# Design review: a minibinder for a Burkholderiaceae universal stress protein

The target is a universal stress protein from Burkholderiaceae.

Target sequence: MYDNIVVALDGSEASKCALSEAIQLARLAHGKLTAVYVLDQSAAFTYAGACDPHLLTDAARQVGQSLLDGALAQMRELDVTGEAEIVETQGIAEDIAGALIRCVQRRGADLLVMGTHGRRGVRRMVIGSVAERCVRLATCPVLLIREEAKTEHDTPA

Starting binder: SDPDDTVELVRKIGDPERYLYRVRVGGREYEIVIPADVYADIKRNMPESRIRDLRRLARDEEFKRNPSAKMLVKLLLRIIEEREREQ

Backbone model:
């Protein structure tokens, strides 16, 4: 049974669904869950002039912290032992997927849960670029979650 | 037990080798990618006590109401059962 789960958040509907699924897995397994937001600092390393790089990263950090605070609240409501972490990309060469996998390895996670974009029908799943790279880089299983269909939560006119 | 529940190996993904599974349970569909060495470890090295726990969870009423957990348990048991057929 998976005892140490990392879930990646980026504010998308798919990532919110991924969080809900990860919480349910952790509840049943009595496992630990870590919610991770990646702060992409590549612009701060290469950006020079029009604005203060610290202002850009401070705003992004506030968004990430708000998402993680919400995730922690949701974990507490469902009695899941959990943590939250902002992970910053290192240098201009590391992308979001690389930073995610570095965090997964450091924490010894045995499952990564993340959102992706899927297409229904006869075509294979369409995966976002971060998720596609994570499935190639990860040394643990990667569970891909699509956002829920809208028919139950919305009444089309 | 559920006729609509399925575990399907969709494809192998090369370099490094990994397996894409599609699991349908409780009217939901999940996709999970498993590195080949993790697959082999599950298949060959899962402790018997953990296997018994998975089988117990498969019968639990709270488990039946949790599609995410049902998905994972069904996938793990499918891989373990492939070990039994090979031996």
């Amino acid at each position: 049974m998976y005892d140490n789960i990392v879930v990646a958040l980026d504010g998308s509907e798919a990532s919110k669904c991924a969080l809900s699924e990860a919480i349910q897995l952790a509840r049943l397994a009595h496992g630990k869950l870590t919610a991770v937001y990646v702060l992409d600092q590549s612009a701060a390393f290469t950006y020079a002039g029009a604005c203060d790089p610290h202002l850009l990263t401070d705003a992004a950090r506030q968004v990430g912290q708000s998402l993680l605070d919400g995730a922690l609240a949701q974990m507490r409501e469902l009695d899941v032992t959990g943590e939250a972490e902002i992970v910053e990309t290192q240098g201009i060469a590391e992308d979001i997927a690389g930073a995610l996998i570095r965090c997964v390895q450091r924490r010894g996670a045995d499952l990564l849960v993340m959102g992706t974009h899927g297409r229904r029908g006869v075509r294979r799943m369409v995966i976002g670029s971060v998720a596609e790279r994570c499935v190639r880089l990860a040394t643990c299983p990667v569970l891909l979650i699509r956002e829920e269909a809208k028919t139950e939560h919305d009444t089309p006119a | 037990s559920d006729p609509d529940d399925t575990v399907e190996l969709v494809r192998k993904i090369g370099d490094p080798e990994r397996y894409l599974y599609r699991v349908r349970v409780g009217g939901r569909e999940y996709e999970i990618v498993i590195p080949a060495d993790v697959y082999a470890d599950i298949k060959r090295n899962m402790p018997e006590s953990r296997i018994r726990d998975l089988r117990r969870l498969a019968r639990d009423e709270e488990f039946k109401r949790n599609p995410s957990a049902k998905m994972l348990v069904k996938l793990l048991l499918r891989i373990i059962e492939e070990r039994e057929r090979e031996q």

All structures and changes in binding described here are computed predictions, not measurements.

## Round 1: R18P

The R18P variant, built from the starting design, is predicted to be by far the weaker binder. Arg18, on the binder's second strand, hydrogen-bonds to the backbone of target Val135, Arg136 and Ala138. Proline only grazes Val135, and new contacts elsewhere do not compensate. The likely cost is the lost hydrogen bonding, though proline may also distort the strand. The starting design remains the parent.

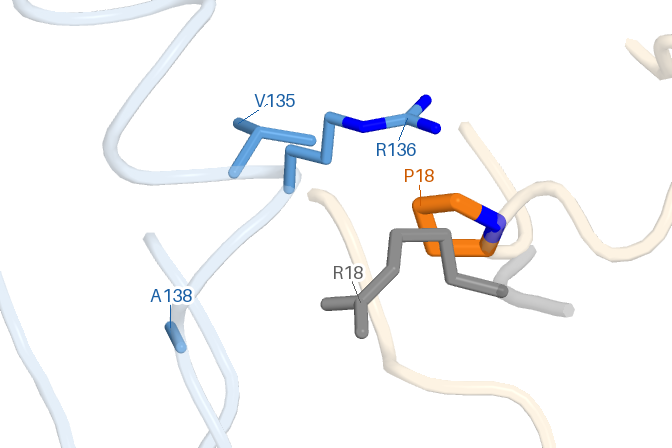
R18P, with the old side chain in gray, the new one in orange, and target Val135, Arg136 and Ala138 in blue. In every panel, a dashed line is a polar contact in that particular model; some don't hold up in repeat predictions, and the text doesn't count them.

## Round 2: S68N

The predicted consequence of S68N for complex formation is a large loss. Ser68, early in the binder's fourth helix, hydrogen-bonds to target Glu21 and rests against Leu25. Asparagine cannot be placed reliably, so contacts offer no explanation. The swap is dropped.

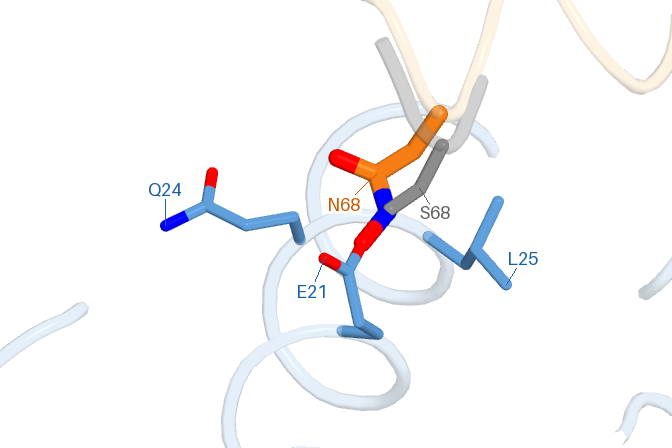
S68N beside target Glu21, Gln24 and Leu25.

## Round 3: S68P

S68P is predicted to strengthen binding greatly. The serine's hydrogen bond to target Glu21 disappears, and the proline ring lies against Glu21, Gln24 and Leu25 on the target's helix. A close fit seems to be worth more here than that bond. Proline also suits the first turn of a helix, where it may steady the backbone. This variant becomes the parent.

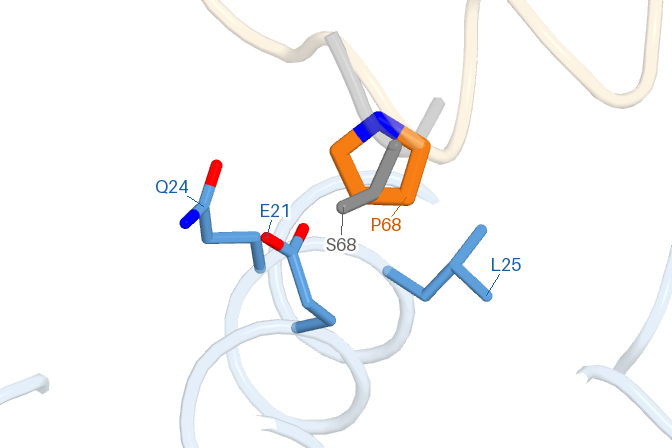
S68P with target Glu21, Gln24 and Leu25.

## Round 4: Y30Q

In this model, Y30Q leaves the binder far worse at binding the target. Tyr30, on the binder's third strand, hydrogen-bonds to target Glu21 and meets the hydrophobic Leu143 and Ile145. Glutamine's placement is uncertain, but it plausibly cannot replace a ring that covers nonpolar surface while presenting a hydroxyl. The parent keeps Tyr30.

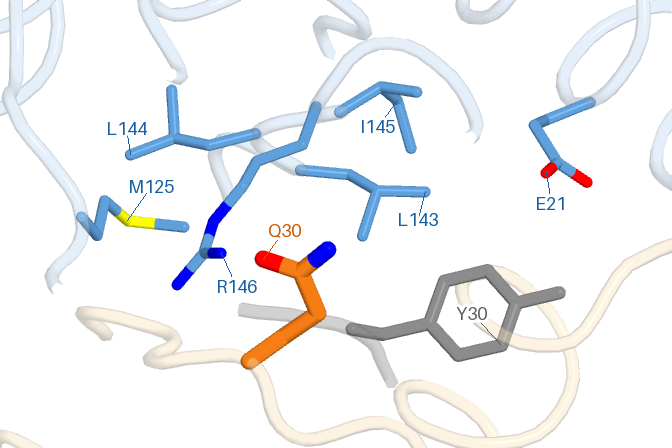
Y30Q among target residues including Glu21, Leu143 and Ile145.

## Round 5: D15E/P68R

With D15E/P68R, the binder is expected to bind far less avidly. Its loop position 15 makes no lasting target contact with either side chain. Arg68 forms a salt bridge with target Glu21 but gives up Leu25, and nearby binder Asn66 loses its hold on target Gln24, hydrogen bond included.

Arg68 is the likelier culprit, as a long, flexible chain replacing a compact ring, but neither swap is tested alone. Both are dropped.

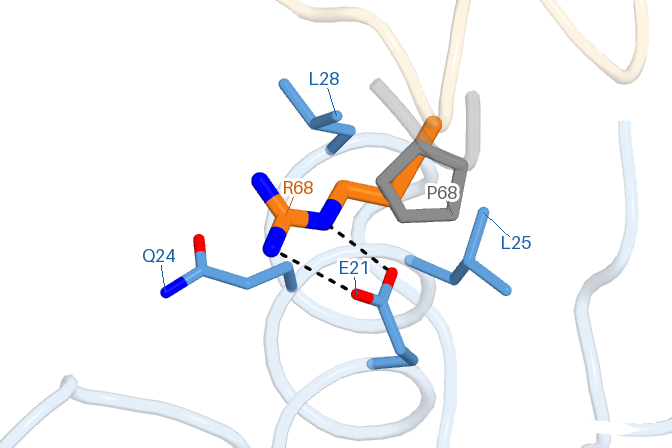
P68R with target Glu21, Gln24, Leu25 and Leu28.

## Round 6: V33A/N66T

Per the model, V33A/N66T impairs recognition of the target. On the binder's third strand, Ala33 keeps the backbone hydrogen bond to target Val142 and still touches Val135, though with less hydrophobic bulk. In the binder's loop, Thr66 stays against target Gln24 and Leu28 but lacks asparagine's hydrogen bond to the Gln24 backbone. Either change could account for the decline, and neither is kept.

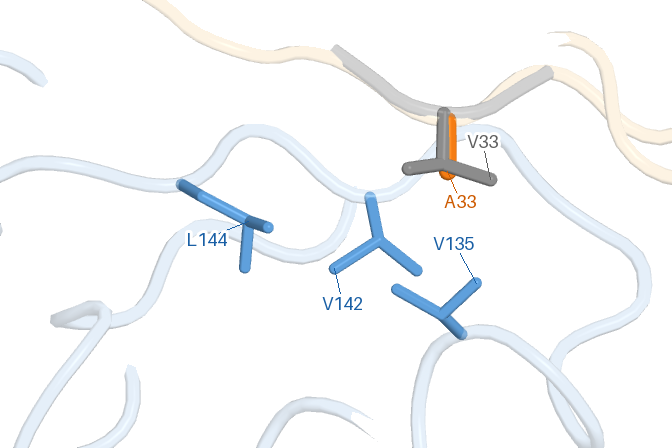
V33A with target Val135, Val142 and Leu144.

## Round 7: L54F

The L54F variant is predicted to be a weaker binder than its parent. Leu54, in the binder's second helix, only brushes target Met1. Phenylalanine makes fuller contact there, and binder Arg28 gains a salt bridge with target Glu148. These added contacts do not explain the loss. Leu54 stays.

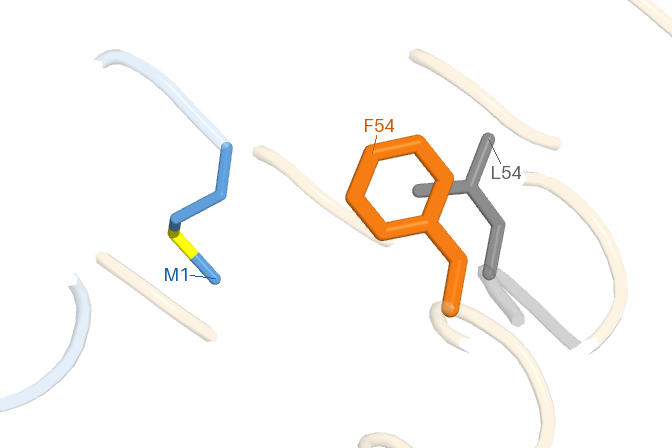
L54F next to target Met1.

## Round 8: D53E/F63Y

For complex formation, the computed consequence of D53E/F63Y is a gain. Position 53, in the binder's second helix, has no stable target contact before or after. In the third helix, Tyr63 keeps the ring's contact with target Leu28 and adds a hydrogen bond to that residue's backbone.

The new hydroxyl is a plausible source of the gain, but the paired swaps cannot be separated. Both join S68P in the new parent.

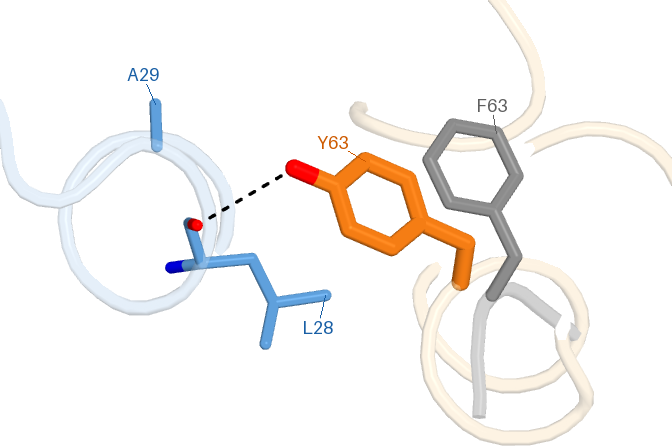
F63Y beside target Leu28 and Ala29.

## Round 9: E31D/Y63H

E31D/Y63H is predicted to leave binding about as it is. On the binder's third strand, the shorter Asp31 loses the salt bridge to target Arg146, but leans on Leu144 and keeps the backbone hydrogen bond to it. Binder His63 still meets target Leu28, without tyrosine's hydrogen bond.

Unless the swaps offset each other, neither lost interaction seems essential, which cautions against crediting the previous gain to the hydroxyl. The parent is unchanged.

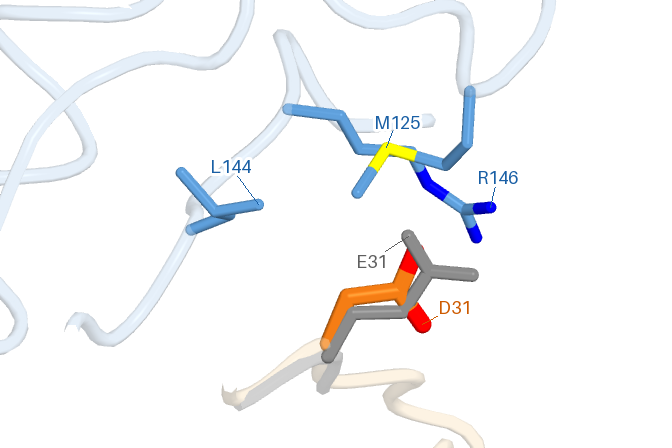
E31D with target Met125, Leu144 and Arg146.

## Round 10: L72V

In this model, L72V appears to leave the binder no better or worse at binding. Leu72, in its fourth helix, contacts target Tyr2 and Leu25. Valine preserves both contacts and also touches Met1, suggesting that a smaller hydrophobic side chain serves this patch about equally well. Leu72 is retained.

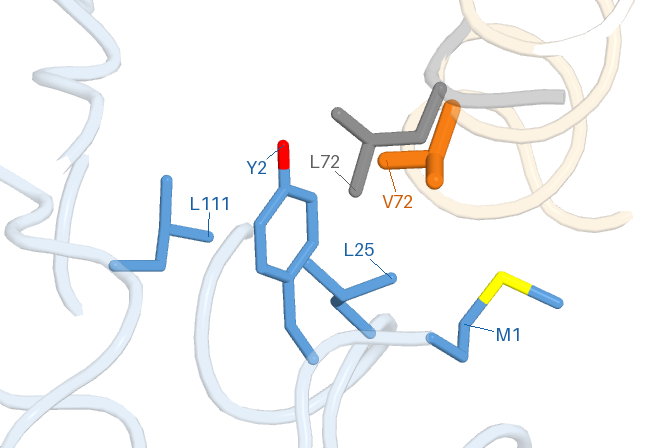
L72V among target Met1, Tyr2, Leu25 and Leu111.

## Round 11: K70Y

With K70Y, the binder is expected to bind much as before. Neither lysine nor tyrosine at this fourth-helix position engages the target steadily, which probably explains the indifference. Neighbouring binder Ala69 picks up contact with target Leu28, to no evident benefit. The swap is not carried forward.

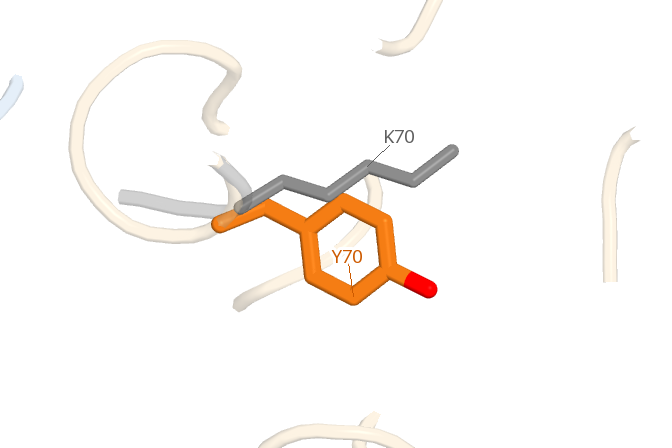
K70Y, with no target residue near enough to be drawn.

## Round 12: E31A

Per the model, E31A leaves recognition of the target essentially intact. Binder Ala31 gives up the salt bridge to target Arg146, touches Met125 and keeps the backbone hydrogen bond to Leu144. Strand pairing needs no particular side-chain charge and may be what matters here, although a new salt bridge from binder Glu62 to target Arg27 could also compensate. The parent keeps Glu31.

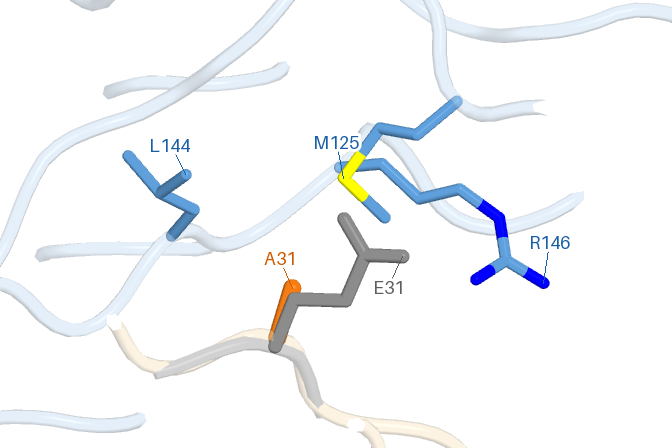
E31A with target Met125, Leu144 and Arg146.

## Round 13: E31L

Built from the same parent, the E31L variant is predicted to be neither stronger nor weaker. Like alanine, leucine meets target Met125 and preserves the backbone bond to Leu144 without the Arg146 salt bridge. Acidic, small and larger nonpolar residues all fare similarly, supporting the inference that this position works mainly through its backbone. The parent stands.

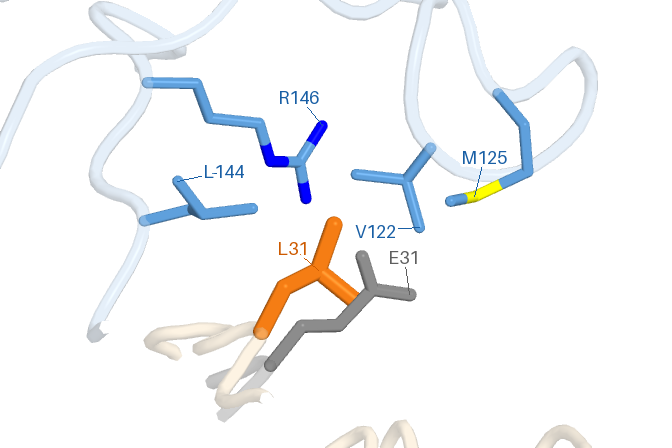
E31L with target Val122, Met125, Leu144 and Arg146.

## Round 14: I32M/V38F

The modelled effect of I32M/V38F on complex formation is a loss. Ile32, on the binder's third strand, sits against target Pro141 and Leu143, whereas methionine keeps Leu143 and trades Pro141 for Leu111. In the binder's first helix, Phe38 retains valine's contact with target Pro141 and adds Cys140.

Compact, branched side chains may fit better around Pro141, but neither swap can be blamed individually. Both are dropped.

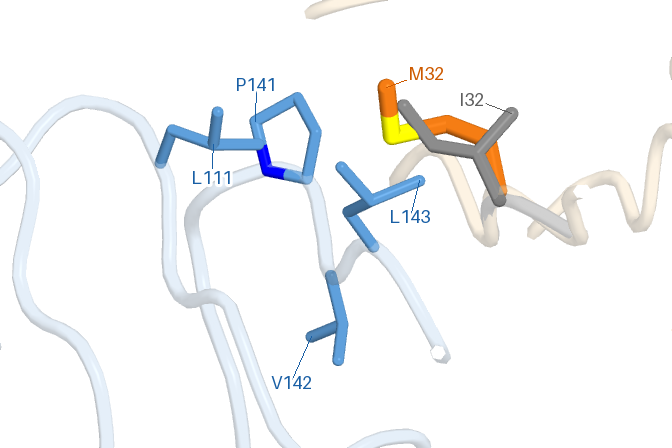
I32M among target Leu111, Pro141, Val142 and Leu143.

## Round 15: P35D

P35D is predicted to weaken binding greatly. Pro35, on the binder's third strand, nestles against the target loop of Thr139, Cys140 and Pro141. Aspartate touches only Thr139, and binder Glu31 also loses its salt bridge with target Arg146. Since that bridge looks dispensable in earlier rounds, the likelier cost is replacing a close-fitting nonpolar ring with a charge. Pro35 stays.

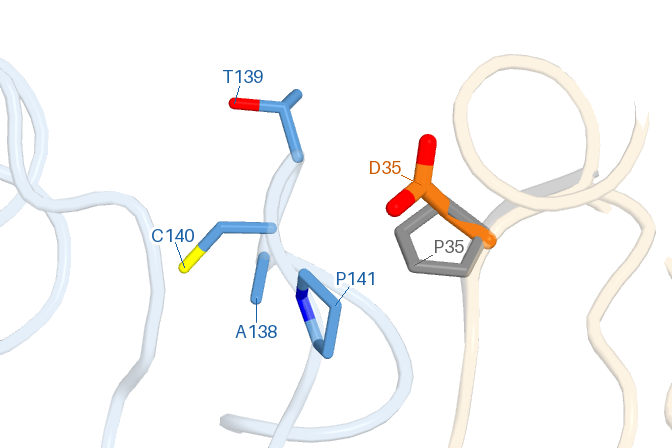
P35D beside target Ala138, Thr139, Cys140 and Pro141.

## Round 16: P35Y

In this model, P35Y leaves the binder far worse at binding the target. Tyrosine has no reliable placement to compare with proline's fit against target Thr139, Cys140 and Pro141. Taken with the aspartate result, this suggests that the site depends on proline's shape or its restraint of the backbone. The swap is dropped.

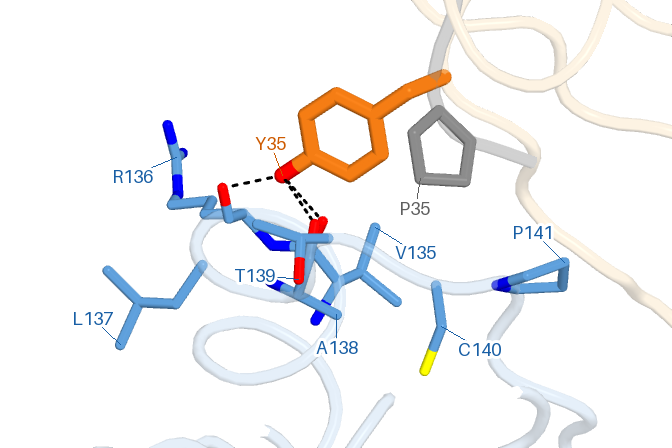
P35Y with the target stretch from Val135 to Pro141.

## The resulting design

The best design is the parent established in round 8, carrying D53E/F63Y/S68P. It is predicted to bind far better than the starting design, and its interface is modelled with confidence.

Final binder: SDPDDTVELVRKIGDPERYLYRVRVGGREYEIVIPADVYADIKRNMPESRIRELRRLARDEEYKRNPPAKMLVKLLLRIIEEREREQ

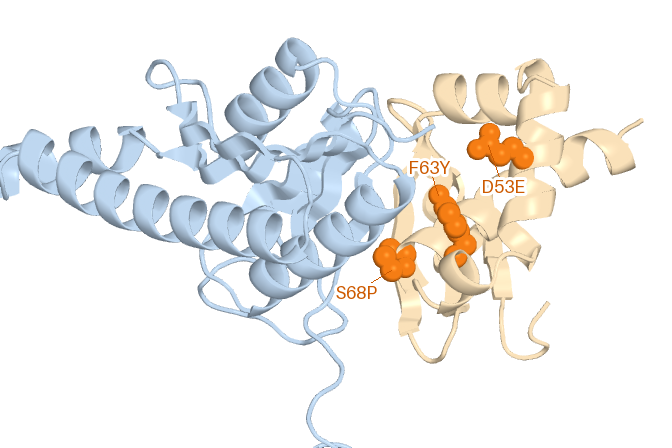
The final complex, with the target in pale blue, the binder in pale orange and the D53E/F63Y/S68P side chains as orange spheres.

## What this target wants from a binder

The predictions favor a binder strand that pairs, through the backbone at positions 31 and 33, with target Leu144 and Val142. Around that pairing, they favor Arg18 to reach the target backbone near Val135 and Ala138, Tyr30 to span target Glu21 and the hydrophobic Leu143 and Ile145, and Pro35 to fit the target loop around Cys140. Every replacement tried at these three binder positions brings a large predicted loss.

Against the target helix from Glu21 to Leu28, the clearest predicted gain comes from a compact, rigid proline at binder position 68. An aromatic ring at 63, as in the favored D53E/F63Y pair, suits target Leu28. Binder Asn66 and the branched Ile32, Val33 and Val38 are worth keeping, though the evidence comes from paired swaps. Positions 31 and 70 tolerate the changes tried, and 72 accepts leucine or valine.

The predictions argue against asparagine at binder position 68, probably arginine there too, and phenylalanine at 54. Added bulk or an extra salt bridge is no reliable sign of improvement: they favor close nonpolar fit and preserved hydrogen bonds to the target's backbone.